Biochemist: A proline sits in a loop amid a largely nonpolar patch of our target, a nucleotidyl transferase AbiEii/AbiGii toxin family protein from Thalassospira.

The target sequence is: MVTSLEDLVVGLNRFADHFAEYLDRFVIIGGTACRIILDENAVTARTTKDLDIVLCLDTTNRVDENFATALLEFIEAGEYEARTRATGKQEYYRFESPKVEGYPVMLEFFSRRPNSLPLTDEKIKCRLVVESDLMSLSAILLDDDYYAALITNKTLMRGLPILNEDLLIPFKARAHIDLERKRANGDPAVKSKDINKHRADIIRLLALIPANRRVELAEPIVRDIGMFINKLCAEEFPTQDVVRGLTLDVVVEALETIYQVGRNDYPFIADDNIVVP

The starting minibinder, 70 residues long, is: GFAAFRRFIFRQATAQKLNFEDSLRALRAVPGFEGAEWFFKKKFRELMKTEITQRTVLQLLNEVSDEANK

Predicted starting complex, target first:
Amino acid sequence: MVTSLEDLVVGLNRFADHFAEYLDRFVIIGGTACRIILDENAVTARTTKDLDIVLCLDTTNRVDENFATALLEFIEAGEYEARTRATGKQEYYRFESPKVEGYPVMLEFFSRRPNSLPLTDEKIKCRLVVESDLMSLSAILLDDDYYAALITNKTLMRGLPILNEDLLIPFKARAHIDLERKRANGDPAVKSKDINKHRADIIRLLALIPANRRVELAEPIVRDIGMFINKLCAEEFPTQDVVRGLTLDVVVEALETIYQVGRNDYPFIADDNIVVP
Amino acid sequence: GFAAFRRFIFRQATAQKLNFEDSLRALRAVPGFEGAEWFFKKKFRELMKTEITQRTVLQLLNEVSDEANK
């Protein structure tokens, strides 16, 4: 028996009701998508309090004004604080700290078009913020190959458009590789728990994929998965701590087969970090 | 041992070559699992009627291991 939406994330049912007419305008990704997928398959997911990632899907590279208005109405009704990028390119927005009960504690919105939300309304205060994890996601979603794959891999679950596990695994693999590069370059903001979070989610999601599944992806995405697999092997990651009985060899062989890449095809190399400490 | 059997079954499932005869033969090569053959046969036939995932293969293997340890 699956958990109710409200029990998964406070305010998720309210969100789903509010955006019911806009299901072709966004897709949920990240930890919330992972949790919904795992719950749908009766797998105990790690607890997450936050990070609803909402993407605006626009075939003309322009955010639907009706969807944007609906989102601003939701944000205003919940009395959220808004944050966006420091560069003046407002491709990413984070809405947090709602003052009204029953609203999700955090919503993240990404659009490939900068300045898609008119946050000049005096009712919504916006602050400029730089977040390392969110900058990595912005780079991924601006990539044409990743975006095209995202469009073809959304699935309706529990009344919500969710990025399915076929592409959610590659997204998390790329996020992990980006974090490893930041850690290798000495970024003090990178935490060990964040490094392990994406790997753990990948292993849990992999368990749900049909054994005969083959996923066709653009070469740059296959390269990112390949680097992830290479790094996973080099570290001898303890996959059985995540899923009992699912050994490293099995995880690696399954990923190689599903995503059609070898563990040594794309060795992990930290970008721009040829500086010896 | 059972670790090698486990890997064999996963590889066969991923390659779409999983079959009863080869799987039973592989189990028979694992010392101490003769008493669990009846259970493996039952669970394997059930598995083959479903959508085979890493999870359903894992469930079968864990249940067979648990049965053998009774």
């Amino acid at each position: 028996m699956v958990t109710s939406l409200e029990d998964l994330v406070v305010g998720l049912n309210r969100f789903a009701d509010h955006f019911a007419e806009y299901l072709d305008r966004f897709v949920i990704i990240g930890g919330t998508a992972c949790r919904i997928i795992l719950d749908e398959n009766a797998v105990t997911a790690r607890t997450t309090k936050d990070l609803d990632i909402v993407l605006c899907l626009d075939t003309t590279n322009r955010v639907d004004e009706n969807f944007a208005t609906a989102l601003l109405e939701f944000i205003e009704a919940g009395e959220y604080e808004a944050r966006t990028r420091a560069t003046g390119k407002q491709e990413y927005y984070r809405f947090e700290s709602p003052k009204v009960e029953g609203y999700p504690v955090m919503l993240e919105f990404f659009s490939r078009r900068p300045n898609s939300l008119p946050l000049t309304d005096e009712k919504i205060k916006c602050r400029l913020v730089v977040e390392s994890d969110l900058m990595s996601l912005s780079a991924i979603l601006l990539d044409d190959d990743y975006y095209a794959a995202l469009i073809t891999n959304k699935t309706l679950m529990r009344g919500l458009p969710i990025l399915n596990e076929d592409l959610l695994i590659p997204f998390k693999a790329r996020a992990h590789i980006d974090l490893e590069r930041k850690r290798a370059n000495g970024d003090p903001a990178v935490k060990s728990k964040d490094i392990n979070k994406h790997r753990a989610d990948i292993i849990r999601l992999l368990a749900l994929i049909p054994a005969n599944r083959r996923v066709e992806l653009a070469e740059p995405i296959v390269r990112d998965i390949g680097m992830f697999i290479n790094k996973l092997c080099a570290e001898e990651f303890p996959t059985q701590d995540v899923v009992r009985g699912l050994t490293l060899d099995v995880v690696v062989e399954a990923l190689e087969t599903i995503y059609q890449v070898g563990r040594n095809d794309y060795p992990f190399i930290a970008d721009d970090n040829i500086v010896v400490p | 041992g059972f670790a090698a059997f486990r890997r064999f079954i996963f590889r066969q499932a991923t390659a779409q070559k999983l079959n009863f005869e080869d799987s039973l033969r592989a189990l028979r090569a694992v010392p101490g699992f003769e008493g669990a053959e009846w259970f493996f046969k039952k669970k394997f036939r059930e598995l083959m009627k479903t959508e085979i995932t890493q999870r359903t293969v894992l469930q079968l293997l864990n249940e067979v291991s648990d049965e053998a340890n009774k």

Structural biologist: All the structures and outcomes here are computed by a prediction model, so real binding may differ.

Biochemist: What does N62W do, in the binder's fourth helix?

Structural biologist: It ranks worse than the start. A small amide becomes a bulky ring, but neither design is placed reliably on the target, so contacts offer no explanation.

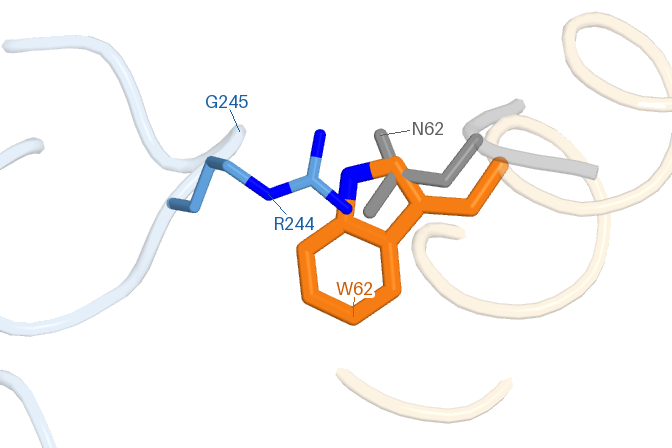
N62W near target Arg244 and Gly245, with the old side chain gray, the new one orange and target residues blue. Each close-up shows one of several predicted models, with close polar atoms joined by dashes; a bond that most other predictions lack is treated as absent in the text.

Biochemist: And F10L/A13E/T53I, spanning the first helix and a loop?

Structural biologist: That variant is predicted to be harmful. It removes a ring, adds a charge and loses a hydroxyl, and with docking still uncertain, no single edit can be blamed.

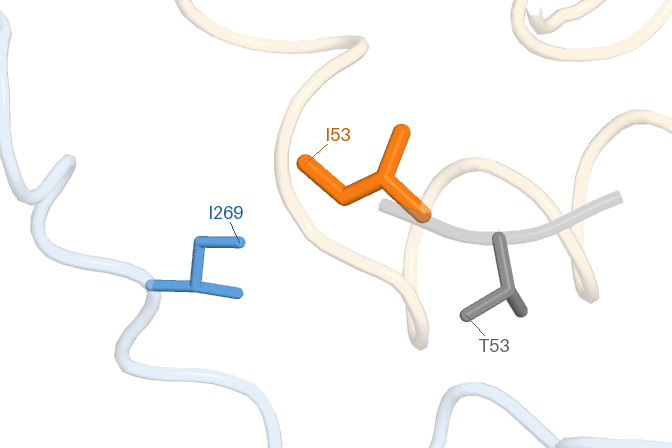
T53I near target Ile269, with the old binder laid onto the new pose.

Biochemist: How about L58S, in the fourth helix?

Structural biologist: It is less likely to bind, by the model. Serine is polar and a poorer helix former than leucine, which may matter, though there are no dependable contacts to consult.

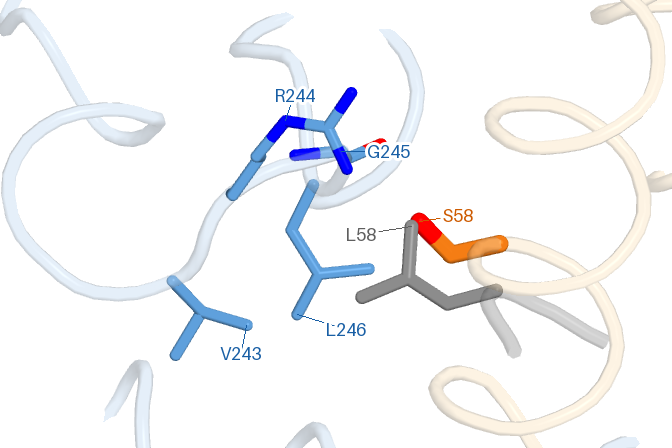
L58S beside target Val243, Arg244, Gly245 and Leu246.

Biochemist: What happens with R7N, in the first helix?

Structural biologist: It ranks worse, leaving the start as the running best. A positive charge is removed, but the model settles on no interface that would show why.

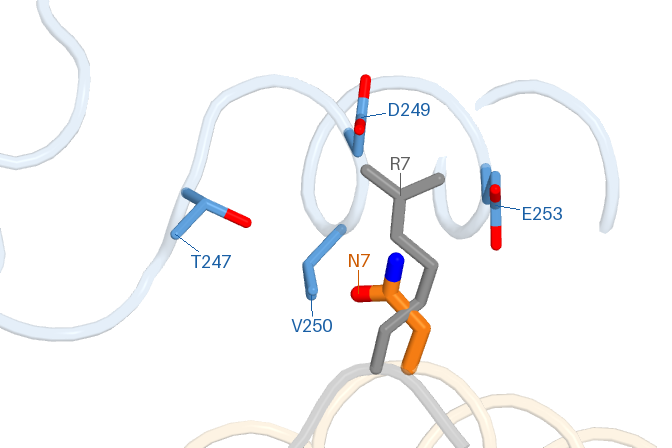
R7N near target Thr247, Asp249, Val250 and Glu253.

Biochemist: And T14Q/Q16G/S65E?

Structural biologist: This is predicted to strengthen binding greatly, and it becomes the running best. The binder now has a defined position. Its Gln14, in the first helix, makes a backbone hydrogen bond to target Arg214 and rests against target Ala254. Its loop residue Gly16 grazes target Asn212, while Glu65 in its fourth helix has no lasting partner. Gln14 looks the likeliest contributor, but the edits arrive together, so the credit stays shared.

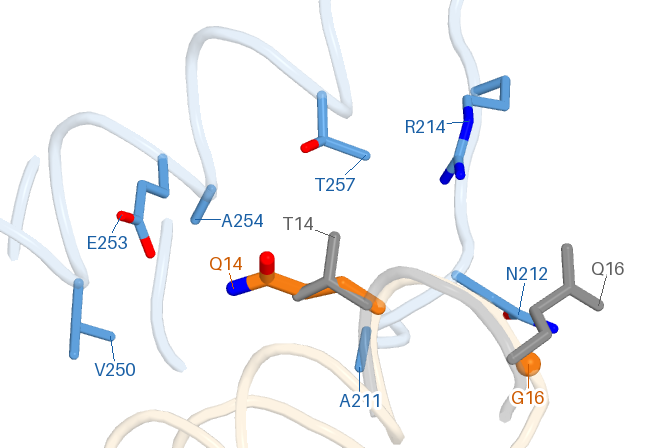
T14Q/Q16G among target residues including Asn212, Arg214 and Ala254.

Biochemist: On that background, what does R7K/R11Y/N62D do?

Structural biologist: It ranks about the same and is not kept. Binder Lys7 preserves the salt bridge to target Asp249. Binder Tyr11 trades a salt bridge with target Glu253 for packing against that residue and Val250, and binder Asp62 loses a faint contact with target Arg244. Gains and losses may cancel.

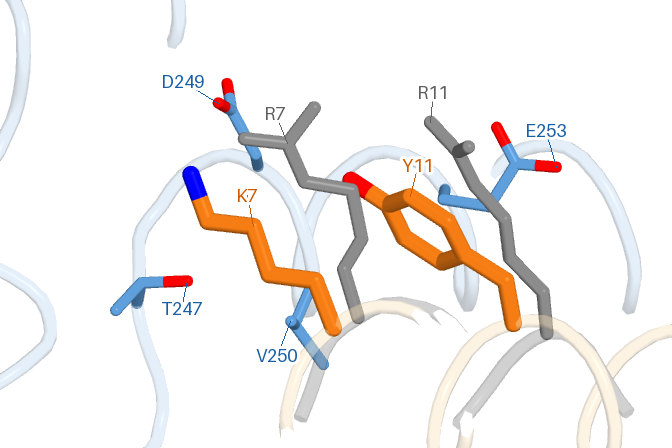
R7K/R11Y facing target Asp249, Val250 and Glu253.

Biochemist: What about A13M, in the first helix?

Structural biologist: It is predicted to weaken binding sharply. Binder Ala13 just brushes target Ala211 and Asn212, and with methionine the binder no longer docks convincingly. A longer side chain may be awkward in this particular arrangement, but such light contacts hardly explain the size of the drop.

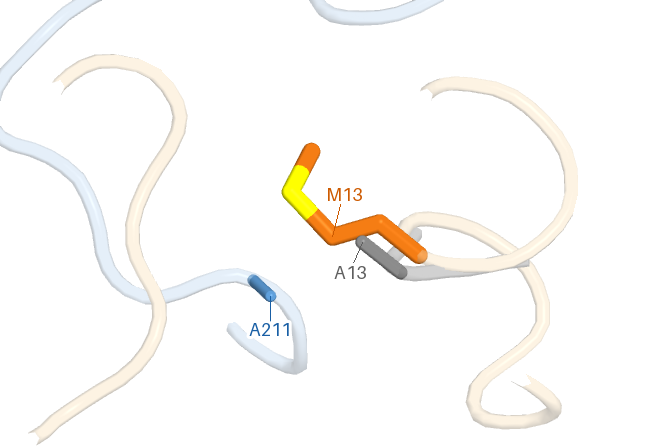
A13M next to target Ala211.

Biochemist: And Q14Y, one residue along?

Structural biologist: It ranks worse. The tyrosine keeps the backbone bond to target Arg214 and the contact with Ala254. It adds packing against target Ala211, Glu253 and Thr257, plus a hydrogen bond to the Val250 backbone. The contacts don't account for the result, and more of them need not mean a better design.

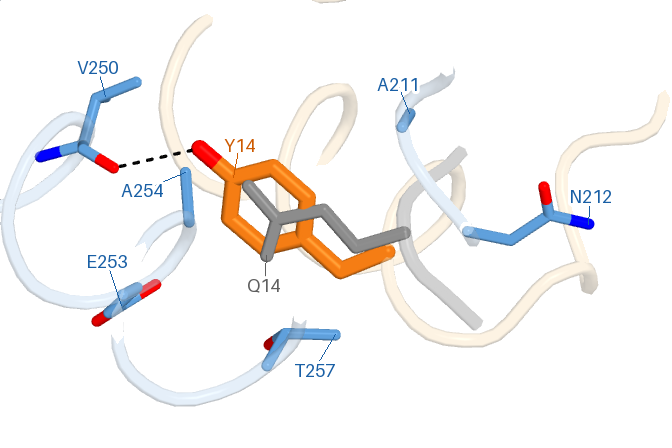
Q14Y among target Ala211, Val250, Glu253, Ala254 and Thr257.

Biochemist: How does R6L/R7H/E51V fare?

Structural biologist: It is far less likely to bind, by the model, and its placement becomes unreliable. Beforehand, binder Arg6 skims target Gly245, binder Arg7 forms a salt bridge with target Asp249, and binder Glu51 leans on target Pro210. Losing the salt bridge could contribute, but these edits cannot be separated.

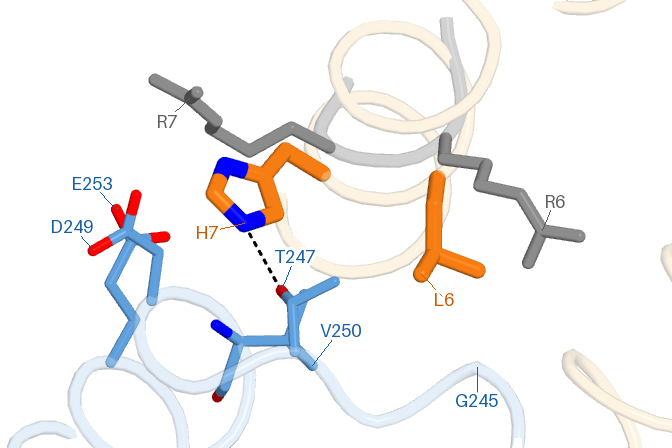
R6L/R7H near target Gly245, Thr247 and Asp249.

Biochemist: What of T53S, in the loop before the fourth helix?

Structural biologist: That edit is predicted to be harmful. Binder Thr53 hydrogen-bonds to the backbone of target Ala207 and nestles against Leu208 and Ile209, whereas serine makes only glancing contact with that stretch. Threonine's methyl group probably supplies packing and helps orient the hydroxyl.

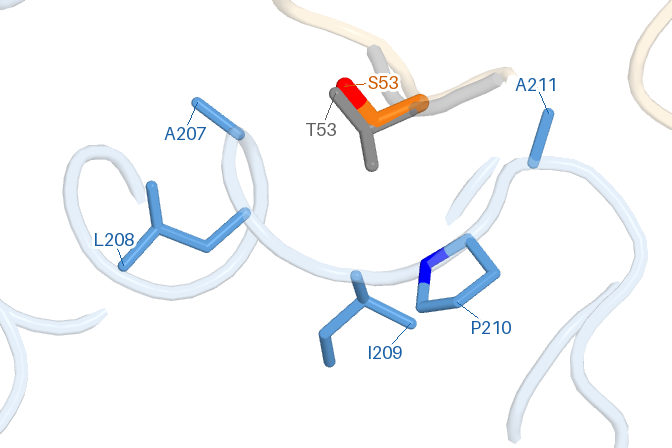
T53S alongside target Ala207 through Ala211.

Biochemist: And its neighbour, Q54Y?

Structural biologist: It ranks far better and becomes the running best. Binder Gln54 engages only target Ala207, through packing and a bond between backbones. Tyrosine reaches target Ala207, Ile209, Pro210, Ala211, Ala254 and Ile258. Its backbone pairs with that of target Ile209, and it also hydrogen-bonds to the Ala211 backbone. The ring plausibly fills a nonpolar pocket between the target's loop and helices. Other contacts shift: binder Thr53 gains target Pro210, while binder Phe10 loses target Leu246.

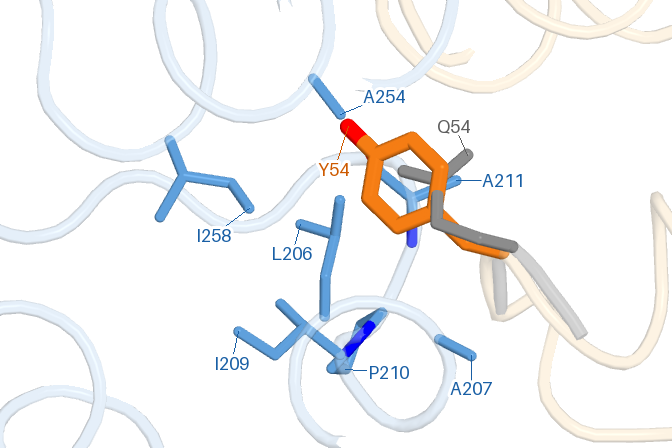
Q54Y among target Ala207, Ile209, Pro210, Ala211, Ala254 and Ile258.

Biochemist: What does L58A do, a helical turn further on?

Structural biologist: It is predicted to strengthen binding and is carried forward. Alanine lies against target Gly245 and Leu246, just as leucine does. Elsewhere, binder Phe10 regains target Leu246, binder Gln14 hydrogen-bonds to target Thr257, and binder Arg6 leaves the like charge of target Arg244 and meets Thr247. A smaller side chain may let the binder settle better. Serine, also small, ranks worse on the starting background, so nonpolar character or helix preference may count too.

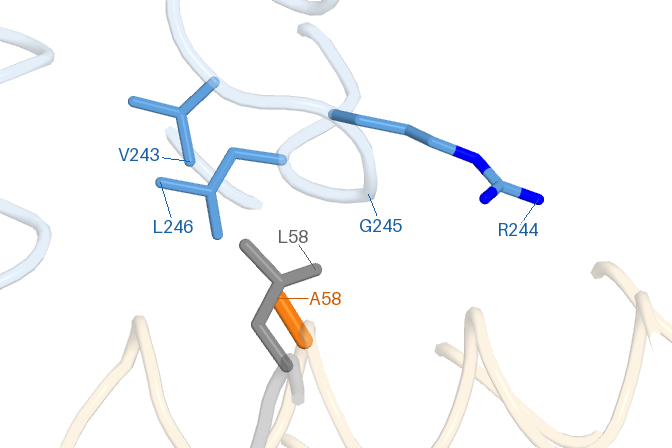
L58A beside target Val243, Arg244, Gly245 and Leu246.

Biochemist: How about R11I/A13M/R55K?

Structural biologist: It ranks worse. Binder Ile11 cannot keep the salt bridge to target Glu253, and binder Gln14 loses its bond to target Thr257, though it gains one to the Ala254 backbone. Binder Lys55 retains arginine's hydrogen bonds, and binder Met13 is accommodated here, against target Ala211. The lost charge pair is one possible cause among several.

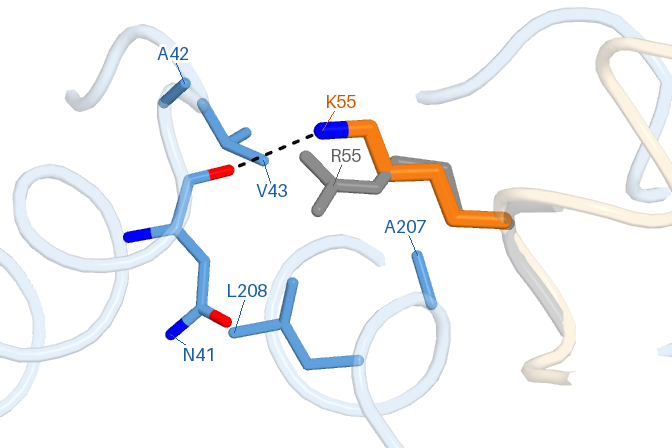
R55K near target Asn41, Val43 and Ala207.

Biochemist: And D66E, near the end of the fourth helix?

Structural biologist: It is predicted to be harmless, with no gain, so aspartate stays. Both acids form a salt bridge with target Arg244. The longer glutamate adds packing there, which seems to matter little.

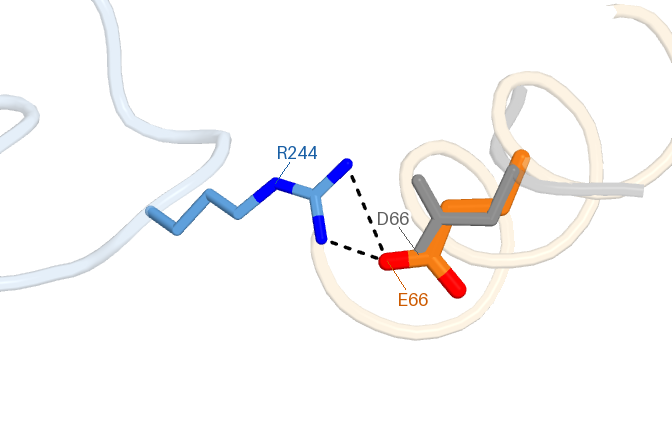
D66E facing target Arg244.

Biochemist: What happens with R55L?

Structural biologist: The ranking hardly moves, and arginine stays. Leucine gives up the hydrogen bond to the backbone of target Asn41 but keeps the packing and backbone pairing with target Ala207. That suggests the position needs no charge.

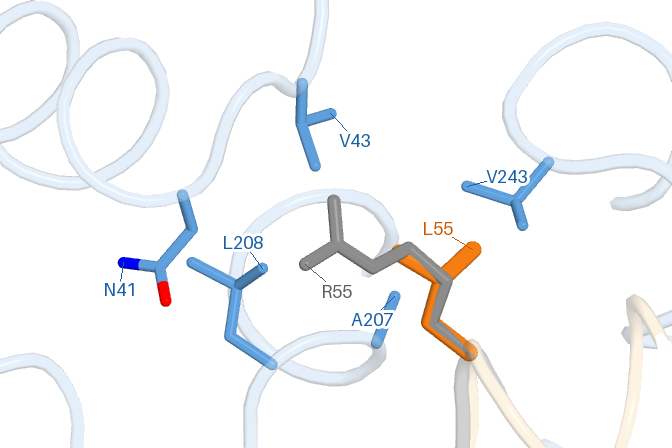
R55L near target Asn41, Val43, Ala207 and Leu208.

Biochemist: How does K17E/E51K/D66E compare?

Structural biologist: It is about as likely to bind as the running best, by the model, and is not adopted. Binder position 17 has no steady partner with either charge, binder Lys51 drops a marginal contact with target Pro210, and binder Glu66 again pairs with target Arg244. Both charge reversals are in loops largely clear of the target, probably why they are tolerated.

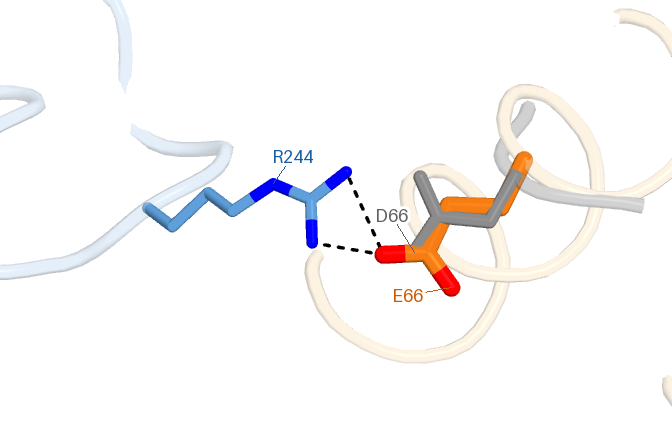
D66E in this variant, with target Arg244.

Biochemist: And K43R, in the binder's third helix?

Structural biologist: It is predicted to be neutral and is not kept. The charge is conserved, and neither side chain makes lasting contact with the target.

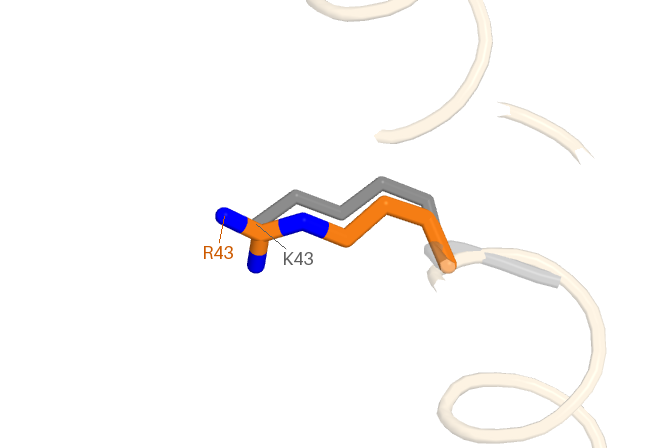
K43R, with no target residue close enough to be drawn.

Biochemist: Which design is best overall?

Structural biologist: The one carrying T14Q/Q16G/Q54Y/L58A/S65E, which ranks far better than the start and has a confidently predicted interface.

Its sequence is: GFAAFRRFIFRQAQAGKLNFEDSLRALRAVPGFEGAEWFFKKKFRELMKTEITYRTVAQLLNEVEDEANK

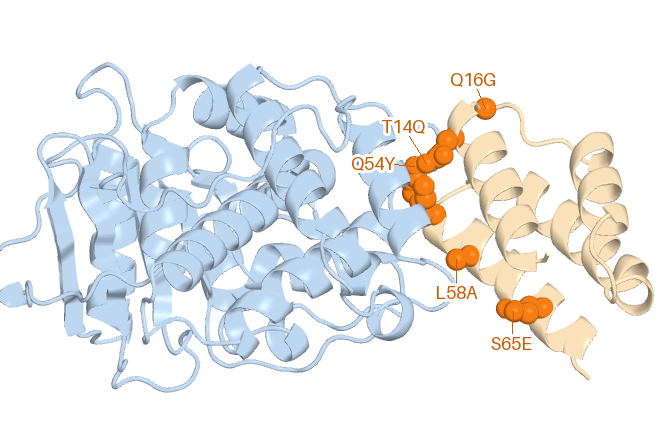
The whole final complex, with the target pale blue, the binder pale orange and side chains that differ from the start as orange spheres.

Biochemist: So what does this target want from a binder?

Structural biologist: The predictions favor binder residues 52 to 55 lying along target Ala207 to Ala211, held by backbone hydrogen bonds. Within that segment they prefer threonine to serine at 53, and tyrosine at 54 to reach the nonpolar surface around target Pro210 and Ile258. Binder position 55 accepts arginine or leucine, while 58 does best with a small, nonpolar alanine.

In the binder's first helix, they favor glutamine at 14, bonding to target Arg214 and Thr257. The best design also keeps Phe10 against target Leu246 and Val250, and Arg11 paired with target Glu253. Target Arg244 is met by binder Asn62 and either acid at 66.

They argue against tyrosine at binder position 14, and counsel caution with methionine at 13, serine at 58, tryptophan at 62, and variants that remove the positive charge at 7. Edits to side chains away from the interface, such as binder 17 and 43, are expected to change little.